The target is an OmpA family protein from Spirosoma.

Target sequence: MFTPISLYFPLNEANYINTGETKKFFKEASGYLRKHKNRKLLVTGYTDNAGPSDVNQRLSRERANSVKQKLRKSGIRTDQITVVAKGEKDPKYSNDTREGRKANRRVSVVVQ

Starting binder sequence: DEEDEDERELLANGRGYAYQLASEGMVIFLELSDSGRYFVSIVSPKRSSSRRVTKREFRRLFRRLRRADEEDDDDQ

In silico complex, binder last:
Amino acid sequence: MFTPISLYFPLNEANYINTGETKKFFKEASGYLRKHKNRKLLVTGYTDNAGPSDVNQRLSRERANSVKQKLRKSGIRTDQITVVAKGEKDPKYSNDTREGRKANRRVSVVVQ
Amino acid sequence: DEEDEDERELLANGRGYAYQLASEGMVIFLELSDSGRYFVSIVSPKRSSSRRVTKREFRRLFRRLRRADEEDDDDQ
């Protein structure tokens, strides 16, 4: 059973902070999806609320694509990965604090 | 030189380290600020807090969280 995972990004960069938890998720998901070809990953990119919405949309897509490439390197097929870019929409954390904005700069990965 | 490696690793990841409690949406950020100060932040959907810490406290926590992260990597 896979719990959704978030990968966190520096402002204006598409590189995420790599942790043991993310490494474990990628390893286990790769094995699972190899055995279950009808299952997919939903990879959703987000930003904080700073800047224009169209810039945030592009940045969130770039973040999600960066994670997709890492998943592909882990052996997951492209047709098992769906990318969604949400920009600043659907914030999970408060945008009123620096810490919350940092946490909103993330990519969510869910097994569908 | 070598004592800077912890700080260089943090900066290479773009200002810090994150440890996630995935099921709760809670994350702990370890941060070296632009002003050279060390912070620990705890962020959840409803609350966030940030506390300045000493370099010694920061390094102790950083090593502990990295160790916990790595133990989840391949033990199970």

Every structure and every verdict on binding here comes from computation, not from experimental measurement.

## Round 1

What follows from changing the binder's glutamate 31 to lysine, in strand 2, and proline 45 to glutamate, in a loop?

Result: The predicted effect is neutral, so the starting design remains the incumbent. Lys31 trades salt bridges to target Arg98 and Lys102 for a like charge near Arg98, while Glu45 only grazes target Lys92 and Tyr93, where proline packed. Binder Phe29 newly meets target Ile17, which may offset the losses.

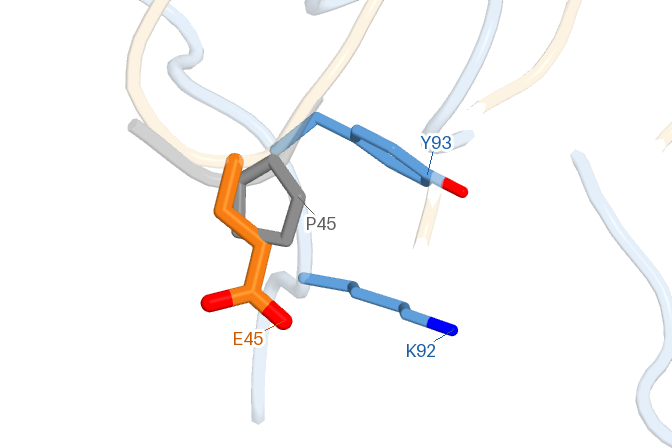
Proline 45 to glutamate beside target Lys92 and Tyr93, with the old side chain gray, the new one orange and target residues blue. Throughout, dashed lines are the polar contacts of just the one model drawn; the text counts only contacts that most of the models share.

## Round 2

How does the binder fare with alanine 22 to leucine, in a loop, and serine 50 to alanine, in strand 4?

Result: It ties with the incumbent, which stays. Position 22 goes from marginal contact to nothing lasting. Ala50 still rests against target Glu99 without serine's hydrogen bond, suggesting that bond is dispensable.

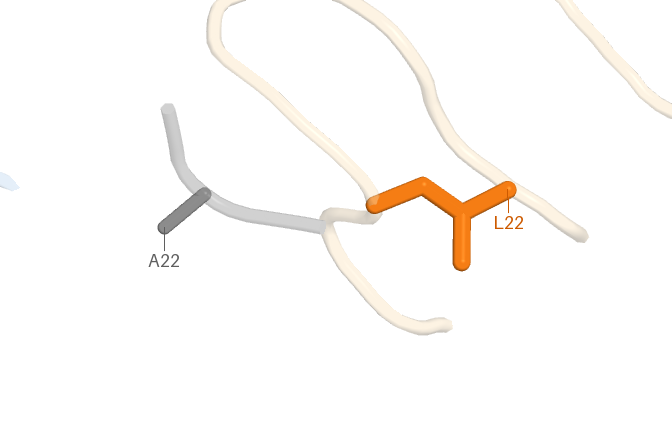
Alanine 22 to leucine, with the old binder overlaid on the new pose and no target residue near enough to draw.

## Round 3

What does glycine 14 to lysine do in a binder loop?

Result: The score hardly moves, and glycine stays. It only brushed target Pro10, and lysine finds no stable partner.

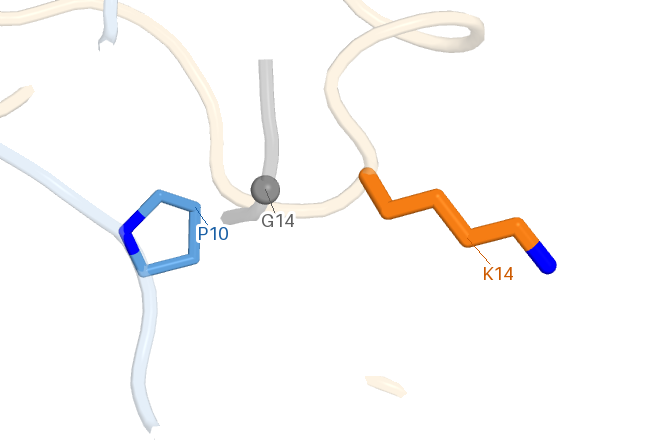
Glycine 14 to lysine near target Pro10.

## Round 4

How does tyrosine 17 to phenylalanine, in the binder's first strand, compare?

Result: The two are about level, and tyrosine is kept. Either ring just skims target Ile17, so the hydroxyl appears to have no job in this pose.

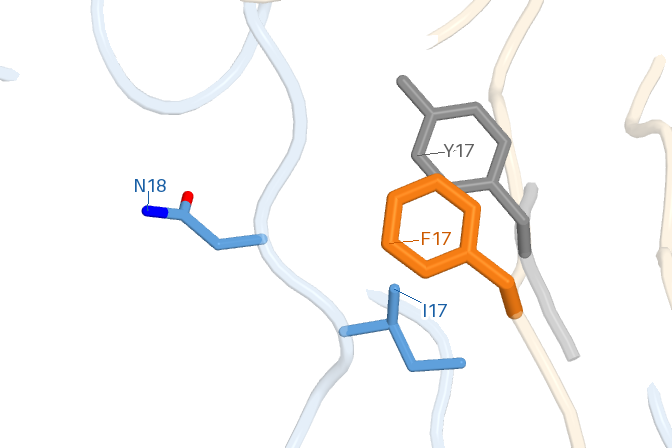
Tyrosine 17 to phenylalanine near target Ile17 and Asn18.

## Round 5

What comes of alanine 18 to proline in the same strand?

Result: The predicted effect is positive, making this the incumbent. Alanine reached only target Ile17, whereas proline's nonpolar ring also fits against Tyr8 and Thr19, a likely source of the gain. Nearby, binder Gly14 and Arg15 pick up contacts, though binder Glu31 loses its salt bridge to target Lys102.

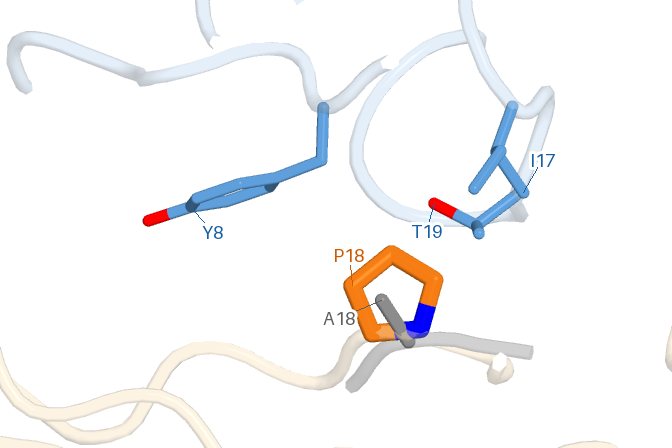
Alanine 18 to proline with target Tyr8, Ile17 and Thr19.

## Round 6

What happens with the binder's serine 41 to leucine, in strand 3, and aspartate 69 to glutamate, in helix 2?

Result: The pair is superior by the score, and both carry forward. Where serine scarcely reached the target, leucine lies against Glu99 and Lys102, whose side chains have nonpolar stems. Glu69, like aspartate, sits on target Gly20 near the like-charged Glu21. Binder Tyr17 gains a hydrogen bond to the backbone of target Gly20, and binder Glu31 recovers its bridge to target Lys102. Neither change is tested alone.

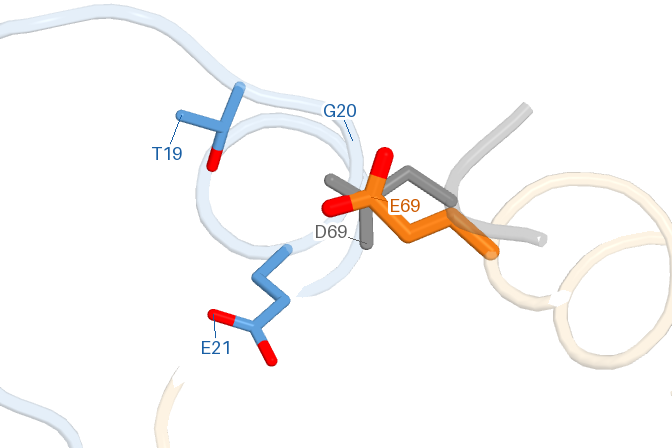
Aspartate 69 to glutamate beside target Thr19, Gly20 and Glu21.

## Round 7

How do phenylalanine 29 to isoleucine and glutamate 31 to alanine play out in the binder's second strand?

Result: The predicted effect is strongly negative, and both are dropped. No reliable pose emerges. The changes remove an aromatic ring lying against target Tyr8, Lys102 and Ala103, and an acid pairing with Arg98 and Lys102. Round 1 tolerated losing that acid, which casts suspicion on the ring's removal without proving it responsible.

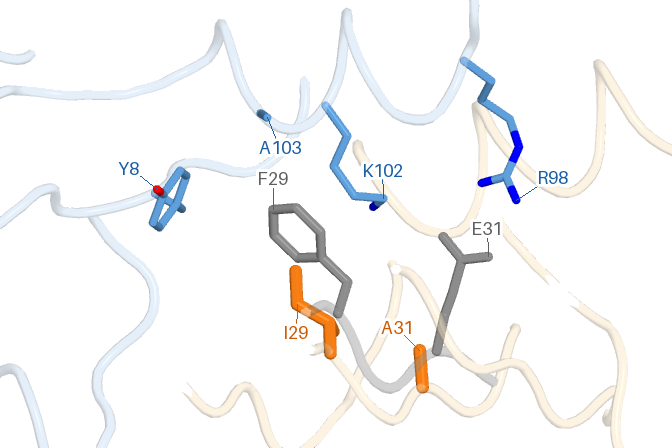
Phenylalanine 29 to isoleucine and glutamate 31 to alanine, overlaid on the earlier pose with target Tyr8, Arg98, Lys102 and Ala103.

## Round 8

Where does serine 50 to threonine, in strand 4, leave the binder?

Result: It ends up about even, so serine remains. Threonine also carries a hydroxyl and preserves both the hydrogen bond and the packing with target Glu99.

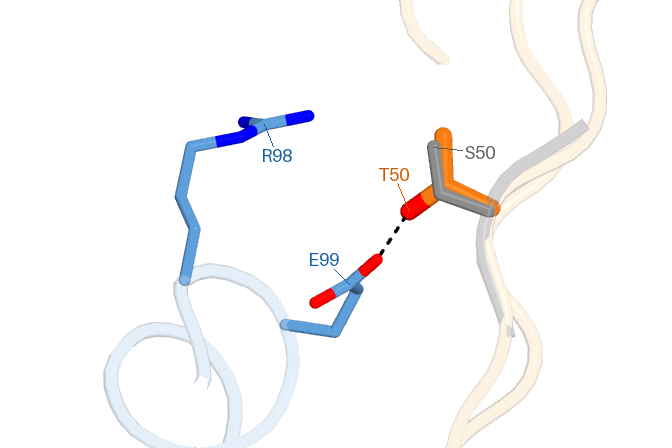
Serine 50 to threonine near target Arg98 and Glu99.

## Round 9

What is the effect of leucine 41 to histidine in the binder's third strand?

Result: Histidine is inferior by the score, so leucine stays. The more polar ring keeps contact with target Glu99 but leaves Lys102, which also loses its salt bridge to binder Glu31. Leucine probably suits the nonpolar stem of that lysine better.

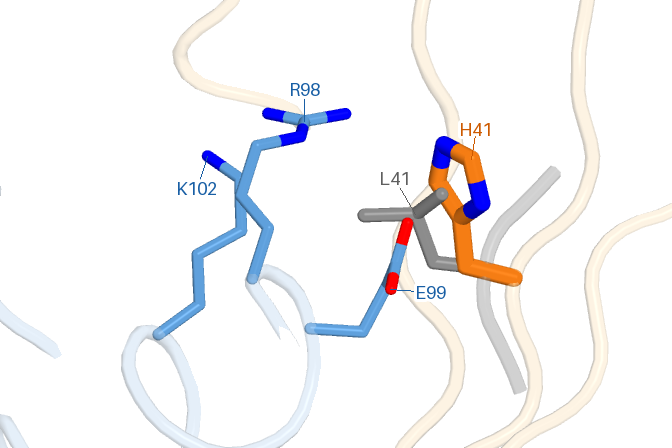
Leucine 41 to histidine with target Arg98, Glu99 and Lys102.

## Round 10

How does glycine 16 to threonine, in strand 1, affect the binder?

Result: The predicted effect is positive, and this becomes the incumbent. Glycine hardly met target Ile17 and Lys102. Threonine, a good strand former with both a methyl and a hydroxyl, packs against the two and hydrogen bonds to Lys102. This apparently outweighs binder Arg15 losing its contacts with target Pro10, Glu13 and Lys102.

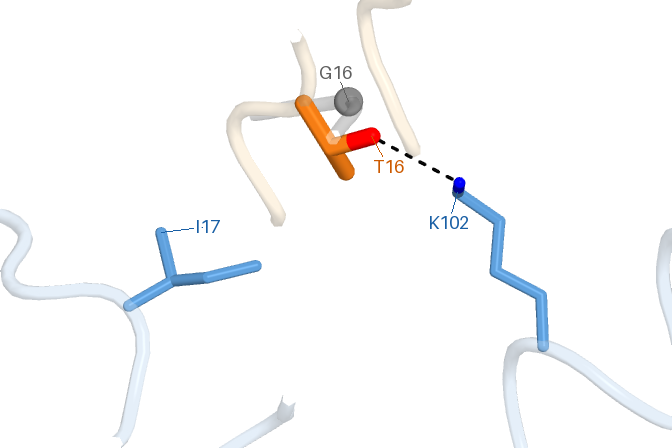
Glycine 16 to threonine with target Ile17 and Lys102.

## Round 11

What if the binder takes proline 18 to phenylalanine and leucine 41 to tyrosine in its strands, plus leucine 21 to asparagine and glycine 25 to serine in a loop?

Result: The combination is inferior by the score and is discarded. Both aromatic rings retain the old packing, Phe18 adds target Thr22, and position 21 stays off the interface. However, Ser25 loses glycine's backbone hydrogen bond to target Tyr93. Binder Thr16 also loses its hydrogen bond to target Lys102, and binder Glu31 its bridge to target Arg98. These polar losses may matter, but no single change can be blamed.

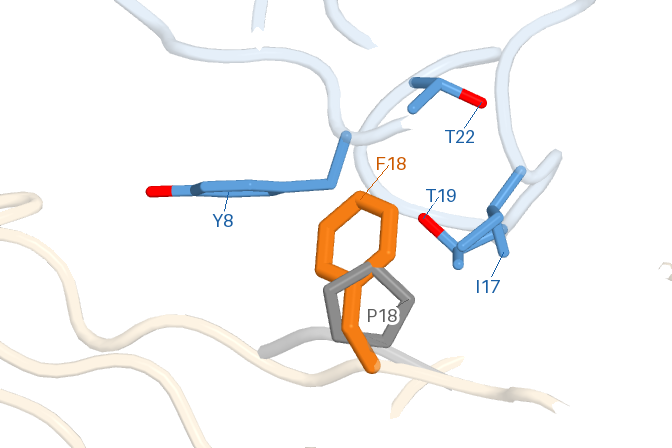
Proline 18 to phenylalanine with target Tyr8, Ile17, Thr19 and Thr22.

## Round 12

How does the binder respond to asparagine 13 to valine (helix 1), leucine 21 to asparagine (loop), valine 27 to tryptophan (strand 2) and serine 44 to leucine (strand 3)?

Result: The variant is far inferior by the score, and the incumbent holds. Previously, binder Asn13 lay against target Ile17 and binder Val27 against target Tyr8, while the other two contributed little contact. Bulky tryptophan might crowd Tyr8, but without a trustworthy pose that is conjecture.

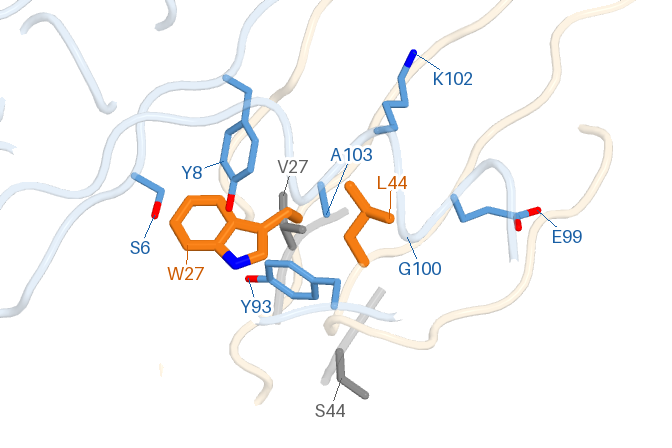
Valine 27 to tryptophan and serine 44 to leucine, overlaid on the earlier pose near target Tyr8, Tyr93 and Ala103.

## Round 13

What does phenylalanine 29 to tryptophan bring to the binder's second strand?

Result: Its predicted effect is negative, so phenylalanine stays. Tryptophan keeps target Tyr8 and Lys102 but exchanges Ala103 for Ile17. Binder Thr16, Glu31 and Val43 lose their respective contacts with target Ile17, Lys102 and Ala103, suggesting that the larger ring displaces its neighbors.

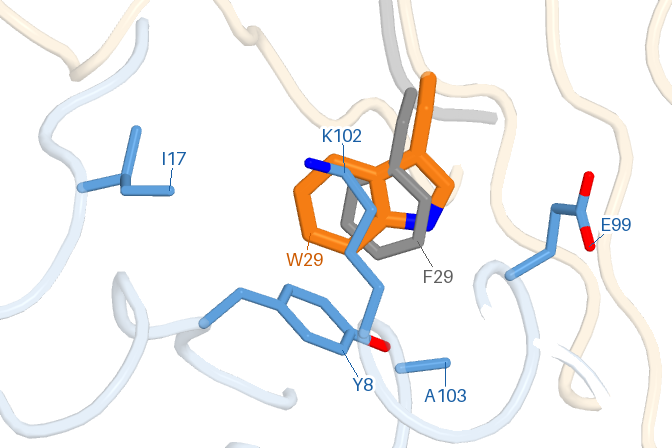
Phenylalanine 29 to tryptophan among target Tyr8, Ile17, Lys102 and Ala103.

## Round 14

How does glutamate 69 to lysine, in the binder's second helix, turn out?

Result: The predicted effect is negligible, and glutamate remains. Lysine removes the like-charge pairing with target Glu21 but forms no salt bridge. It also leaves target Gly20, which loses its hydrogen bond to binder Tyr17, so the effects may cancel.

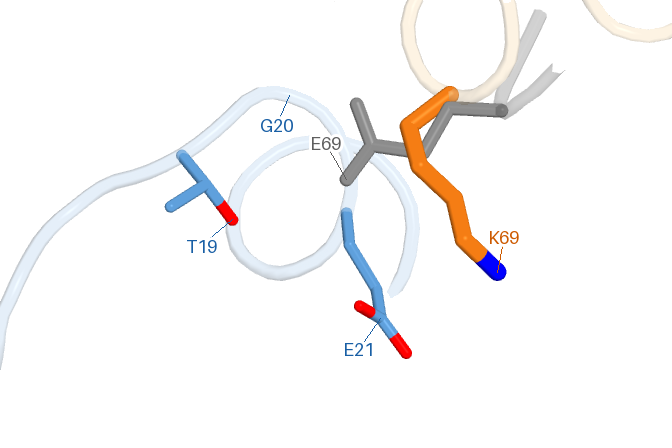
Glutamate 69 to lysine near target Thr19, Gly20 and Glu21.

## Round 15

What results from the binder's proline 18 to leucine (strand 1), leucine 21 to alanine (loop), and valine 27 to serine and glutamate 31 to lysine (strand 2)?

Result: The predicted effect is sharply negative, no dependable pose is found, and none is kept. Binder Pro18 and Val27 both covered target Tyr8, and Lys31 would bring positive charge toward target Arg98 and Lys102. Since round 1 tolerated Lys31, disturbed packing around Tyr8 is a plausible but unisolated cause.

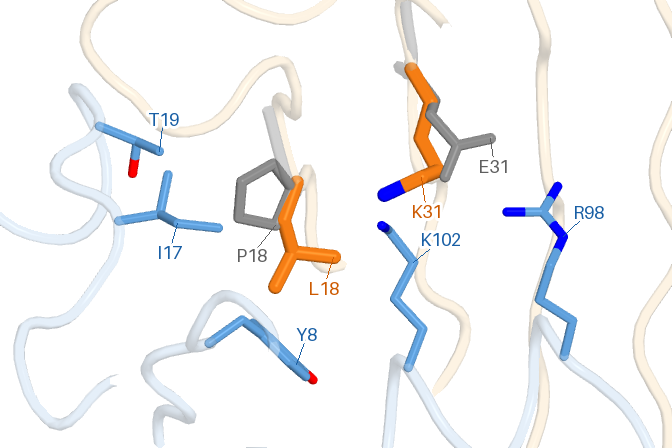
Proline 18 to leucine and glutamate 31 to lysine, overlaid on the earlier pose with target Tyr8, Ile17, Thr19, Arg98 and Lys102.

## Round 16

What about glycine 25 to glutamine and proline 45 to tryptophan in binder loops, with serine 48 to tyrosine (strand 4) and glutamate 69 to arginine (helix 2)?

Result: By the score this is much inferior, and the incumbent stands. Binder Gly25 and Pro45 sat at target Tyr93, binder Ser48 hydrogen bonded to target Thr97, and binder Glu69 lay by target Gly20 and Glu21. Every replacement is larger, so crowding is possible, but the pose is too uncertain to tell.

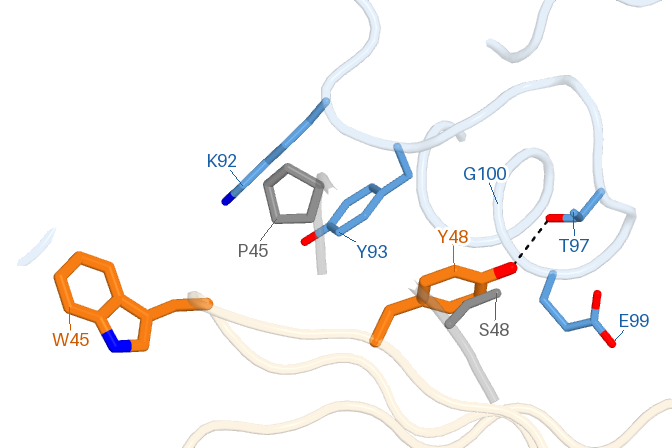
Serine 48 to tyrosine and proline 45 to tryptophan near target Lys92, Tyr93, Thr97 and Glu99.

## Round 17

How does the binder do with tyrosine 17 to leucine and proline 18 to alanine (strand 1), proline 45 to alanine (loop) and glutamate 69 to glutamine (helix 2)?

Result: The predicted effect is negative, and all are set aside. Leu17 still touches target Thr19 but lacks the hydrogen bond to Gly20. Ala18 retains only target Tyr8, Ala45 nearly withdraws from target Lys92 and Tyr93, and Gln69 leaves target Gly20. Thinner packing probably explains the decline, consistent with round 5's preference for proline over alanine at 18.

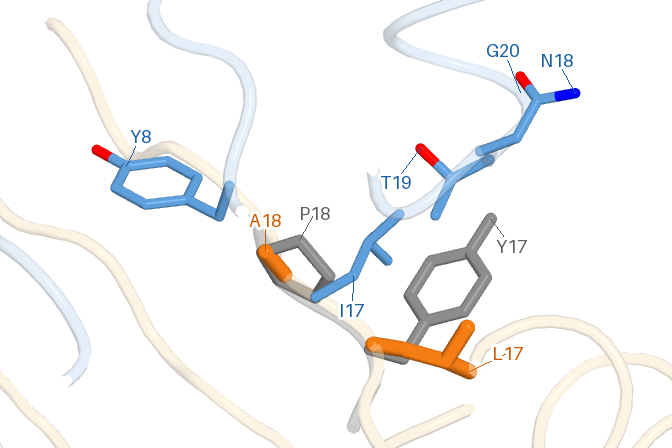
Proline 18 to alanine and tyrosine 17 to leucine with target Tyr8, Ile17, Thr19 and Gly20.

## Round 18

What follows from tyrosine 19 to lysine in the binder's first strand, with glycine 14 to lysine, alanine 22 to proline and serine 23 to glutamate in its loops?

Result: The set is superior by the score and forms the new incumbent. Lys14 now packs against target Pro10 and makes a salt bridge with Glu13. Lys19 largely gives up tyrosine's contact with target Glu21. Pro22 and Glu23 stay off the target, but neighboring binder Glu24 gains a bridge to target Lys92. The new charge pairs may help, though Lys14 alone made no difference in round 3's earlier design.

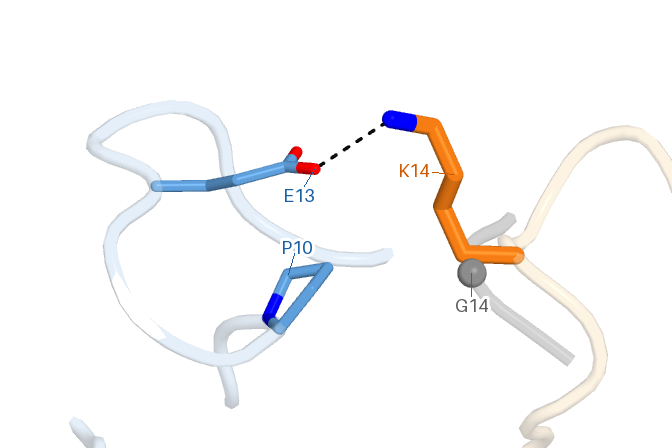
Glycine 14 to lysine with target Pro10 and Glu13.

## Round 19

What does tyrosine 17 to threonine do in the binder's first strand?

Result: The predicted effect is strongly negative, so tyrosine stays. It packed against target Thr19 and hydrogen bonded to the backbone of Gly20, whereas threonine holds no lasting contact and the pose shifts. Reach and bulk probably matter more than that bond, which round 14 lost without penalty.

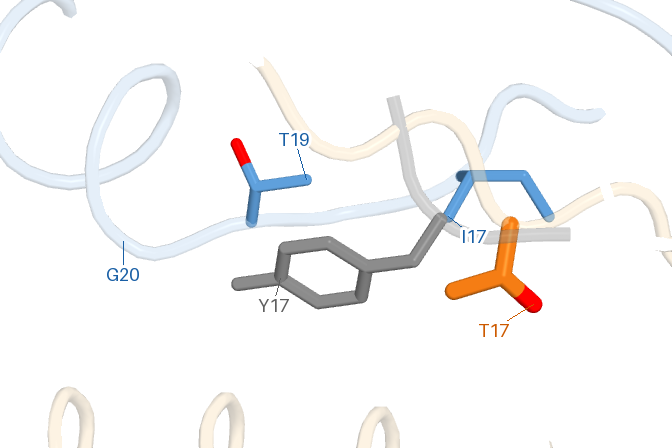
Tyrosine 17 to threonine near target Ile17, Thr19 and Gly20.

## What the predictions favor

The best design is the incumbent from round 18, combining the changes of rounds 5, 6, 10 and 18. It is far superior to the start by the score, and its interface is predicted with confidence.

Final binder sequence: DEEDEDERELLANKRTYPKQLPEEGMVIFLELSDSGRYFVLIVSPKRSSSRRVTKREFRRLFRRLRRAEEEDDDDQ

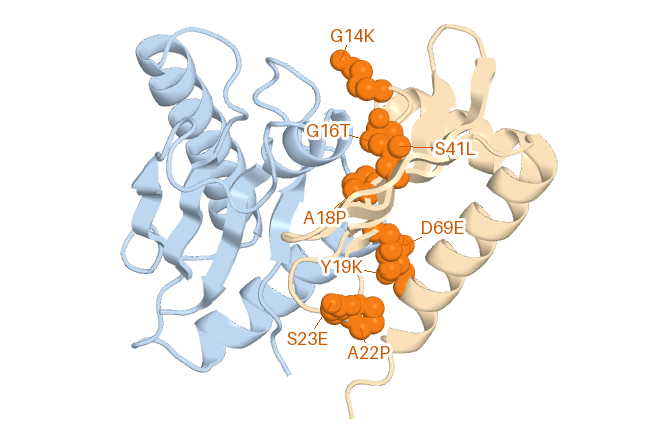
The final complex, with the target pale blue, the binder pale orange and side chains that differ from the start as orange spheres.

The predictions favor close packing around target Tyr8, Ile17, Thr19 and Lys102. Single changes support the binder's threonine at 16, a large ring at 17, proline at 18, phenylalanine at 29 and leucine at 41. Binder Val27 adds cover on target Tyr8, and binder Gly25, Val43 and Pro45 meet target Tyr93, though none is tested alone.

Charge pairs appear to be supporting features: binder Lys14 with target Glu13, binder Glu24 with target Lys92, and binder Glu31 with target Arg98 and Lys102. Binder position 50 accepts several small side chains, and 69 accepts either charge.

The predictions argue against shrinking binder Tyr17 to threonine, enlarging Phe29 to tryptophan or replacing Leu41 with histidine. They also discourage replacing several well-packed residues at once, especially those facing target Tyr8 and Tyr93.